The target is the putative ATP-dependent RNA helicase TDRD12 of Bombyx mori, possibly a single domain of it. The site spans several strands and adjoining loops, and is rich in basic side chains.

Target sequence: LSKPKICWSQNKNTVKLKILIAGIEDYKLKIEDRAVAFSANHCDVEYGFKLELYGVVDVNKSRHSNKGQYVLVTMTKLMCRNWLALT

Starting antibody Fv: VH: QVQLVQSGAEVKKPGASVKVSCKAFGYTFTGHFMHWVRQAPGQGLEWVGYINPNEGYTKYAQKFQGRVTMTRDTSISTAYMELSRLRSDDTAVYYCARWEEDWDFGAFDVWGQGTMVTVSS VL: DIQMTQSPSSVSASVGDRVTIACRASQDIWSYLNWYQQRPGKAPQLLIYASSSLQSGVPSRFSGSGSGTDFTLTINSLQPEDFATYYCQQTDKSPKTFGGGTKLEIK

Backbone model:
């Protein structure tokens, strides 16, 4: 199971995560209050990971989108504070 | 100075193929995805696909899948788009465009001058 | 795919006028919206990204606003070089789709 490259950024209200897989057609992504899980089958390679997040997010105000060059996950923090790390 | 210079106009018959080149100047060619966008006469802009010039990975719009091939030669900082089995409705100006991002906000910040491809019997 | 609808399809105006151009997305795209200018016979040029951020070198008479589904490009005090076709583009979801364009003509 291959783990895709990931990068992230934040402000006090949001955490953004890039899953650096270009051209993906189908993927599964689940956002939980302290976790995010990803899986996809792309070009005959199986990708997947689960991250335990540093802080708590509001699942109902979080989303994801296939940007083409990557998958962007935008998570709304439950508490408006900077995280010390992603996980 | 960042610049994209494309090959010259082409006139083709239906069923033929065309290959358009796009040479990059003034930036690290492999550091940006290159997209292709076309515009039929008097019409709007239509996305064709992209290539990641670092790896050669490509993605095409569904309507071009099977007819378009995008390649590159990193040694001369040049991207290519080849369209096969041409039809008259492929008549358009074909642009290459560099994708630039401010982390998650991206745009086509530099465009080639365009290459007119005319398909007529 | 996300459909982008521009209005009006054309507008006539005079030098010095203020013009607004609308762009509507078929679904929420937050602020992932760009504007391009295309002068006759030329390639498009980036004006605005992220709904309201001016590209380097773009005159301040251009401004963008909006979020969600409704977006506006405003040109204050039109200049002769502003007579062109303007396109919006959503960049929230692949494929990145363009609006149909708004042609700005001299009156």
């Amino acid at each position: 199971l291959s783990k895709p490259k990931i990068c992230w950024s934040q402000n006090k209200n949001t955490v953004k995560l890039k899953i650096l897989i270009a051209g993906i057609e189908d993927y599964k992504l689940k956002i939980e209050d302290r976790a995010v899980a990803f899986s996809a089958n792309h070009c005959d390679v199986e990708y997947g990971f689960k991250l335990e997040l540093y802080g708590v997010v509001d699942v109902n105000k979080s989303r994801h989108s296939n940007k083409g060059q990557y998958v962007l996950v935008t998570m709304t923090k439950l508490m408006c504070r900077n995280w010390l790390a992603l996980t | 100075q960042v610049q994209l210079v494309q090959s010259g106009a082409e006139v083709k018959k239906p069923g033929a193929s065309v290959k358009v080149s796009c040479k990059a100047f003034g930036y690290t060619f492999t550091g940006h995805f290159m997209h292709w966008v076309r515009q039929a006469p008097g019409q709007g802009l239509e996305w064709v696909g992209y290539i990641n010039p670092n790896e050669g990975y490509t993605k095409y719009a569904q309507k071009f899948q099977g007819r378009v091939t995008m390649t590159r030669d990193t040694s001369i900082s040049t991207a290519y788009m080849e369209l096969s089995r041409l039809r008259s409705d492929d008549t358009a100006v074909y642009y290459c465009a560099r994708w630039e991002e401010d982390w998650d906000f991206g745009a086509f910040d530099v465009w080639g001058q365009g290459t007119m491809v005319t398909v007529s019997s | 795919d996300i459909q982008m609808t521009q209005s009006p399809s054309s507008v006539s105006a005079s030098v010095g006028d203020r013009v607004t151009i609308a762009c509507r997305a078929s679904q929420d795209i937050w602020s992932y919206l760009n504007w391009y200018q295309q002068r006759p016979g030329k390639a498009p040029q980036l004006l605005i990204y992220a709904s309201s951020s001016l590209q380097s070198g773009v005159p301040s008479r251009f401004s963008g606003s909006g979020s969600g589904t409704d977006f506006t490009l405003t040109i204050n005090s039109l200049q002769p070089e502003d007579f062109a076709t303007y396109y919006c583009q959503q960049t929230d979801k692949s494929p990145k789709t363009f609006g149909g364009g708004t042609k700005l003509e001299i009156k």

Numbering runs sequentially along each chain, not by an antibody scheme. All structures are computed, and each outcome reflects how a predicted interface is rated, not a measurement. Each variant is built on the template, the best design so far.

## Variant 1: heavy-chain 50

Introducing Y to S at heavy-chain position 50 will probably lower predicted binding. The tyrosine, in CDR-H2, lies against target G68 and hydrogen bonds to the backbone of G23 and G68. Serine, apparently too short, makes no steady contact, and heavy-chain F33 and Y57 lose target A22.

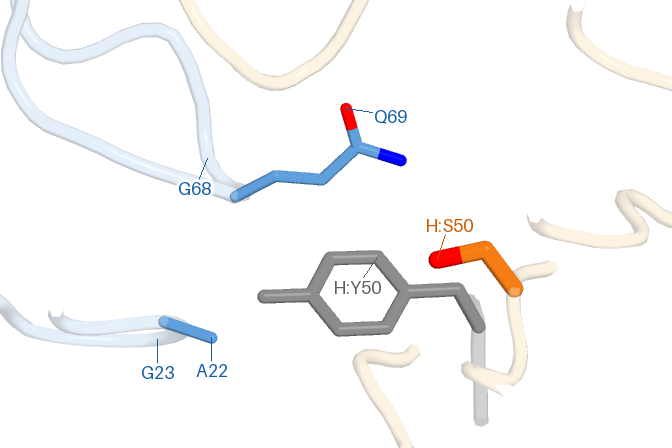
Heavy-chain Y to S at position 50, with the old side chain gray, the new one orange and target A22, G23, G68 and Q69 blue. In every panel, a dashed line is a polar contact in that particular model; only those that persist from model to model count as bonds in the text.

## Variant 2: heavy-chain 50 and 104

The variant with heavy-chain Y to K at position 50 and D to I at position 104 is predicted to bind far less tightly than the template. It gives up both the ring against target G68 and the salt bridge to target K16. No reliable pose emerges, and the two effects cannot be separated.

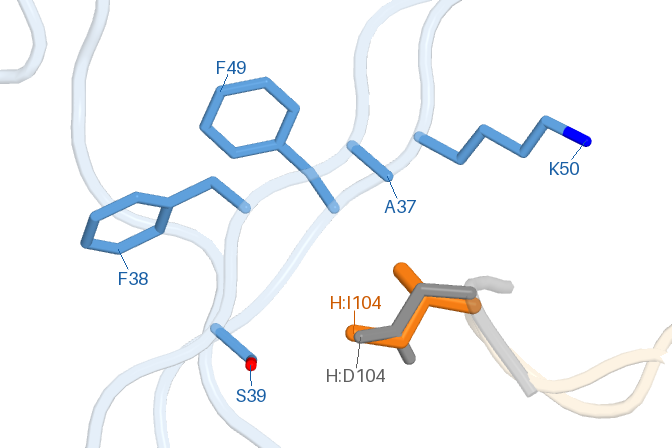
Heavy-chain D to I at position 104, old binder overlaid on the new pose, near target F38, F49 and K50.

## Variant 3: heavy-chain 50, light-chain 93

With Y to W at heavy-chain position 50 and K to W at light-chain position 93, the binder is expected to bind better. Heavy-chain W50 trades the tyrosine's hydrogen bonds for packing against target A22 and G23, which heavy-chain Y57 releases. Light-chain W93 rests on target S65 and N66, which the lysine only grazes. Broad rings plausibly suit these small residues, though neither edit is isolated. This becomes the template.

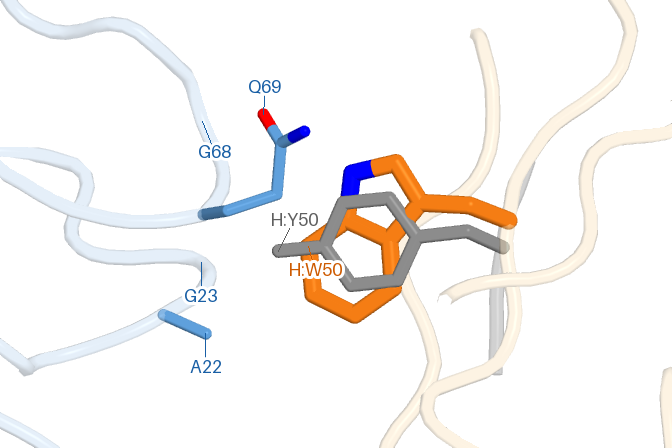
Heavy-chain Y to W at position 50, with target A22, G23, G68 and Q69.

## Variant 4: heavy-chain 33, light-chain 32

The variant with F to Y at heavy-chain position 33 and Y to E at light-chain position 32 is likely, as modelled, to bind less avidly than the template. Heavy-chain Y33 keeps target Q69 but loses A22. Light-chain E32 replaces ring packing on target K67 with a salt bridge, which may not repay the lost packing.

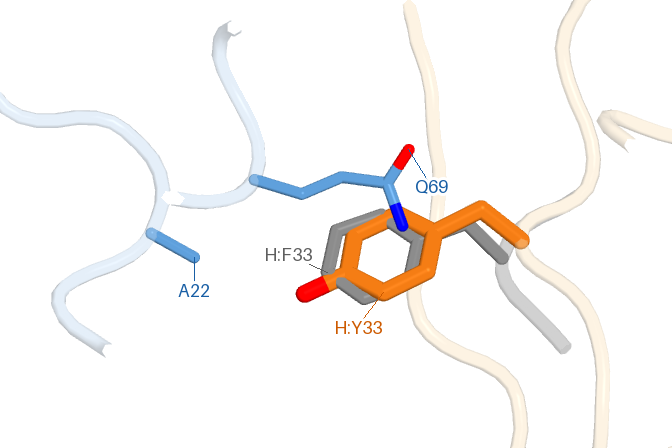
Heavy-chain F to Y at position 33, with target A22 and Q69.

## Variant 5: heavy-chain 50

W to I at heavy-chain position 50 yields a binder predicted to grip far less firmly. The tryptophan covers target A22 and G23, whereas the isoleucine variant cannot be placed with confidence. This suggests that the position needs a flat ring more than simple hydrophobicity.

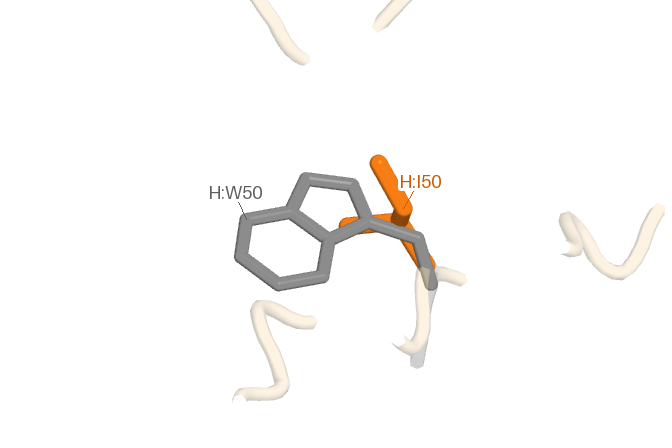
Heavy-chain W to I at position 50, old binder overlaid on the new pose, with no target residue near enough to draw.

## Variant 6: heavy-chain 101

Against the target, E to Q at heavy-chain position 101 performs far worse than the template in prediction. In the starting complex, this CDR-H3 glutamate pairs with target K18 and both packs against and hydrogen bonds to Y70. Glutamine has a similar shape yet gives no dependable pose, which points to the charge.

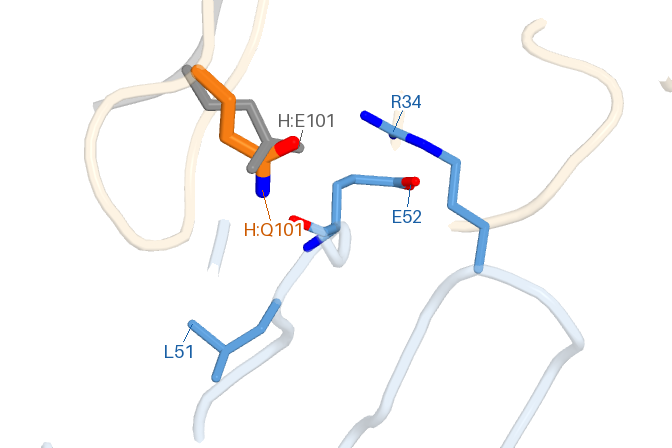
Heavy-chain E to Q at position 101, old binder overlaid on the new pose, near target R34, L51 and E52.

## Variant 7: heavy-chain 33, light-chain 30

Introducing F to W at heavy-chain position 33 and W to S at light-chain position 30 is predicted to raise binding. Heavy-chain W33 holds target A22 and Q69 with a larger ring, and heavy-chain K59 gains a hydrogen bond to the target G23 backbone. Light-chain S30 only brushes target R63, so the old packing on R63 and T74 looks dispensable. Both edits carry forward.

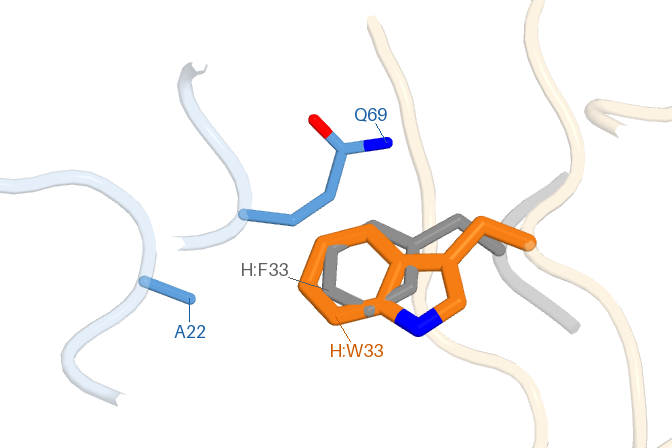
Heavy-chain F to W at position 33, with target A22 and Q69.

## Variant 8: heavy-chain 104

The variant with D to N at heavy-chain position 104 is computed to bind far less tightly than the template. The aspartate sits against target K16 and L72 and forms a salt bridge with the lysine. Its neutral counterpart leaves the pose uncertain, again implicating charge.

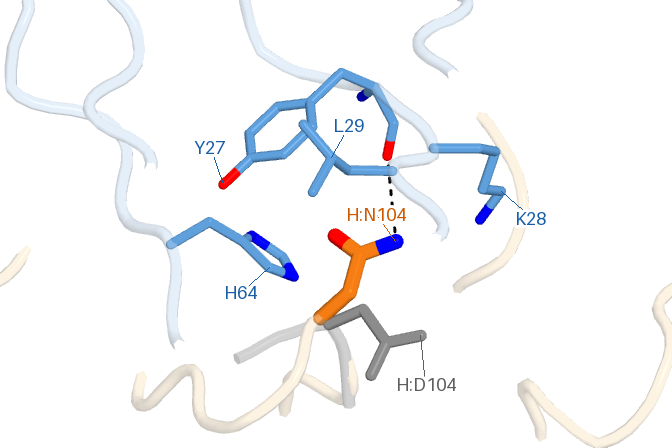
Heavy-chain D to N at position 104, old binder overlaid on the new pose, near target Y27, K28, L29 and H64.

## Variant 9: heavy-chain 99, light-chain 91

If W to Q at heavy-chain position 99 and T to F at light-chain position 91 are made, predicted binding is far worse. In the template, heavy-chain W99 only skims target Q69, and light-chain T91 bonds to target K67 through its own backbone. These contacts do not explain the drop, and no trustworthy pose is available.

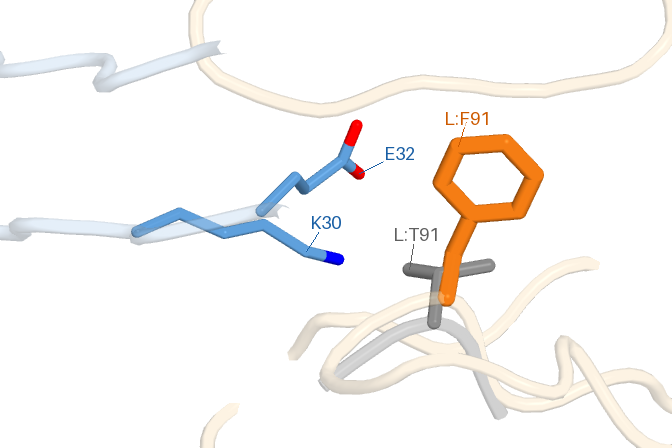
Light-chain T to F at position 91, old binder overlaid on the new pose, near target K30 and E32.

## Variant 10: heavy-chain 33 and 104

The variant with heavy-chain W to F at position 33 and D to S at position 104 is expected to bind far less avidly. Its pose is unresolved. Earlier templates dock with heavy-chain F33, so losing the salt bridge to target K16 is the likelier cause, although this pair cannot prove it.

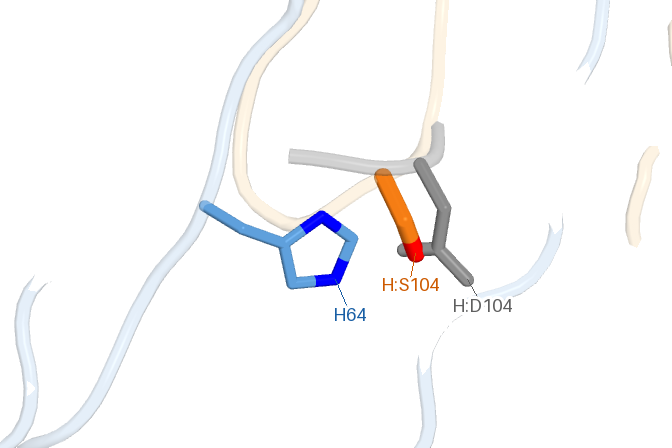
Heavy-chain D to S at position 104, old binder overlaid on the new pose, near target H64.

## Variant 11: light-chain 91 and 96

Light-chain T to Y at position 91 with K to Y at position 96 yields a binder predicted to grip more firmly. Both CDR-L3 positions keep their hydrogen bonds to target K67. Light-chain Y96 loses the bond to target Q69 but packs along K67, and light-chain Y32 now reaches target L72. Added packing and less positive charge beside K67 may both help. This becomes the template.

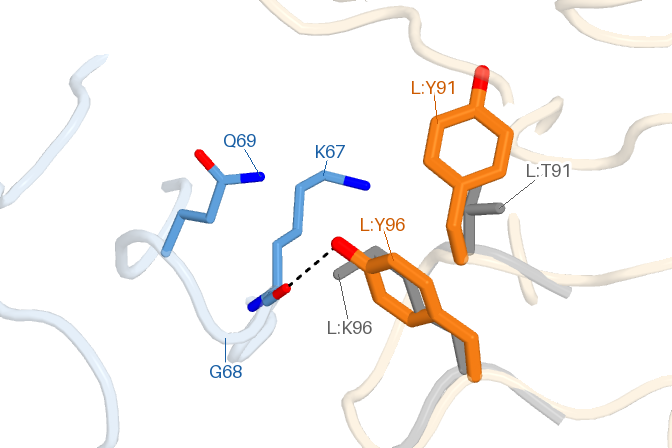
Light-chain T to Y at position 91 and K to Y at position 96, with target K67, G68 and Q69.

## Variant 12: heavy-chain 59, light-chain 92

In prediction, K to H at heavy-chain position 59 with D to Q at light-chain position 92 performs worse than the template. The histidine touches target G23 but lacks the lysine's hydrogen bond there and its salt bridge to E25. The glutamine hydrogen bonds to target S65 and K67 but forfeits salt bridges to R63 and K67. Contacts gained elsewhere apparently do not compensate.

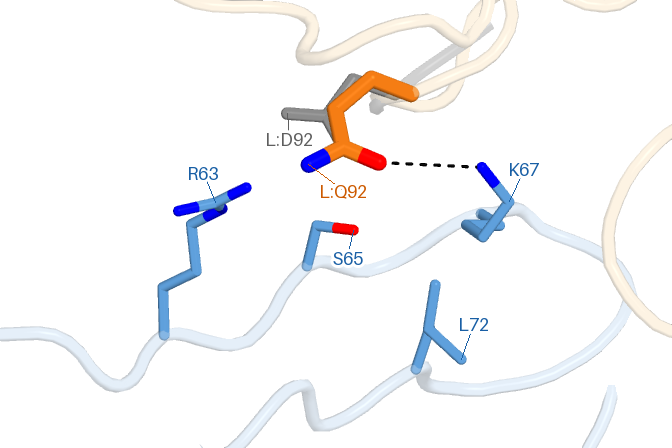
Light-chain D to Q at position 92, with target R63, S65, K67 and L72.

## Variant 13: heavy-chain 99 and 103

Introducing heavy-chain W to H at position 99 and W to V at position 103 is predicted to lower binding sharply. Heavy-chain W103 spreads across target C7, W8, S9, K16 and K18, a surface valine probably cannot cover. No credible pose results, but variant 9 also alters heavy-chain W99, so that edit may contribute.

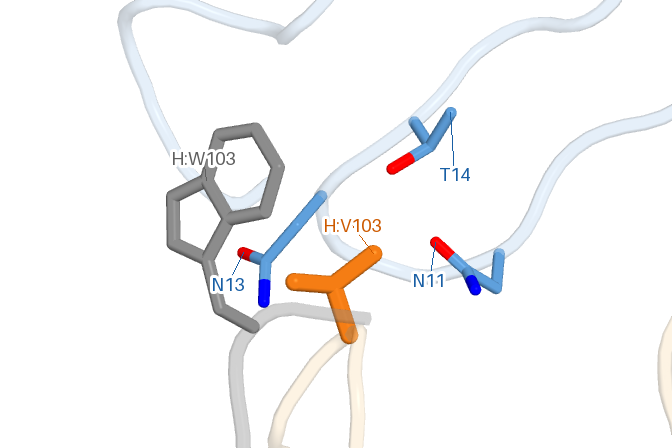
Heavy-chain W to V at position 103, old binder overlaid on the new pose, near target N11, N13 and T14.

## Variant 14: heavy-chain 103, light-chain 91

The variant with W to Y at heavy-chain position 103 and Y to Q at light-chain position 91 is expected to bind less avidly. Heavy-chain Y103 adds hydrogen bonds to the target backbone at S9 and K16 but loses C7 and W8. Light-chain Q91 keeps its backbone bond to target K67, while light-chain Y32 leaves target L72. Reduced packing in either chain could be responsible.

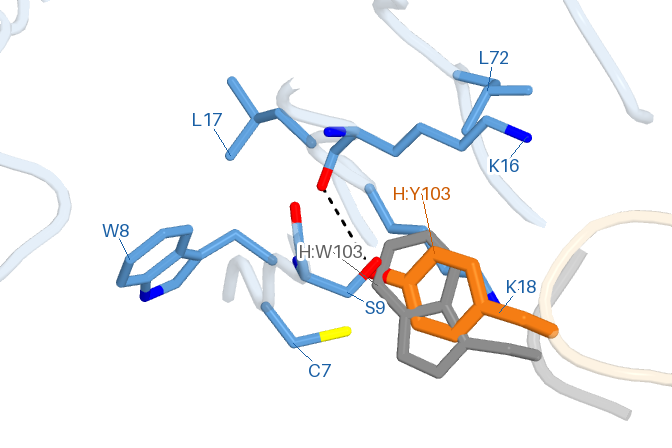
Heavy-chain W to Y at position 103, with target C7, W8, S9, K16 and K18.

## What the predictions favor

Variant 11, which also carries the edits of variants 3 and 7, ranks highest, with far better predicted binding than the start.

Final sequence: VH: QVQLVQSGAEVKKPGASVKVSCKAFGYTFTGHWMHWVRQAPGQGLEWVGWINPNEGYTKYAQKFQGRVTMTRDTSISTAYMELSRLRSDDTAVYYCARWEEDWDFGAFDVWGQGTMVTVSS VL: DIQMTQSPSSVSASVGDRVTIACRASQDISSYLNWYQQRPGKAPQLLIYASSSLQSGVPSRFSGSGSGTDFTLTINSLQPEDFATYYCQQYDWSPYTFGGGTKLEIK

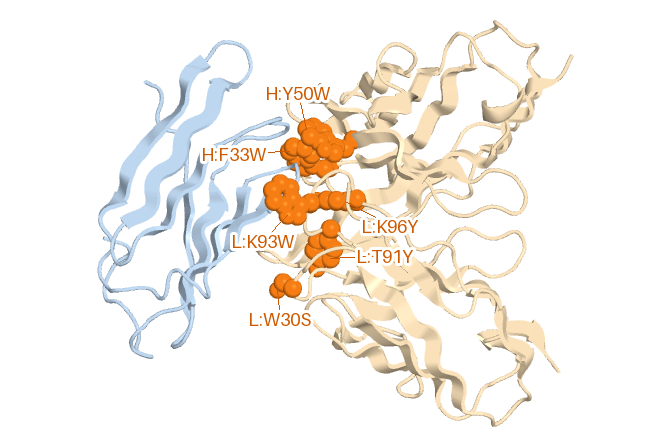
The final complex, target pale blue and binder pale orange, with side chains that differ from the start as orange spheres.

The predictions favor broad aromatic rings: tryptophan at heavy-chain 33 and 50 against target A22, G23 and Q69, at heavy-chain 103 across the strands, and at light-chain 93 over target Y27, S65 and N66. They also favor tyrosines at light-chain 32, 91 and 96 around target K67. Except at heavy-chain 50, these preferences rest on paired edits.

Complementary charge is favored too, most clearly acids at heavy-chain 101 and 104, near target K18 and K16. Paired evidence supports light-chain D92 facing target R63 and K67, and heavy-chain K59 facing target E25. The edits to avoid are neutralizing these charges, shrinking the central rings and, less certainly, replacing heavy-chain W99.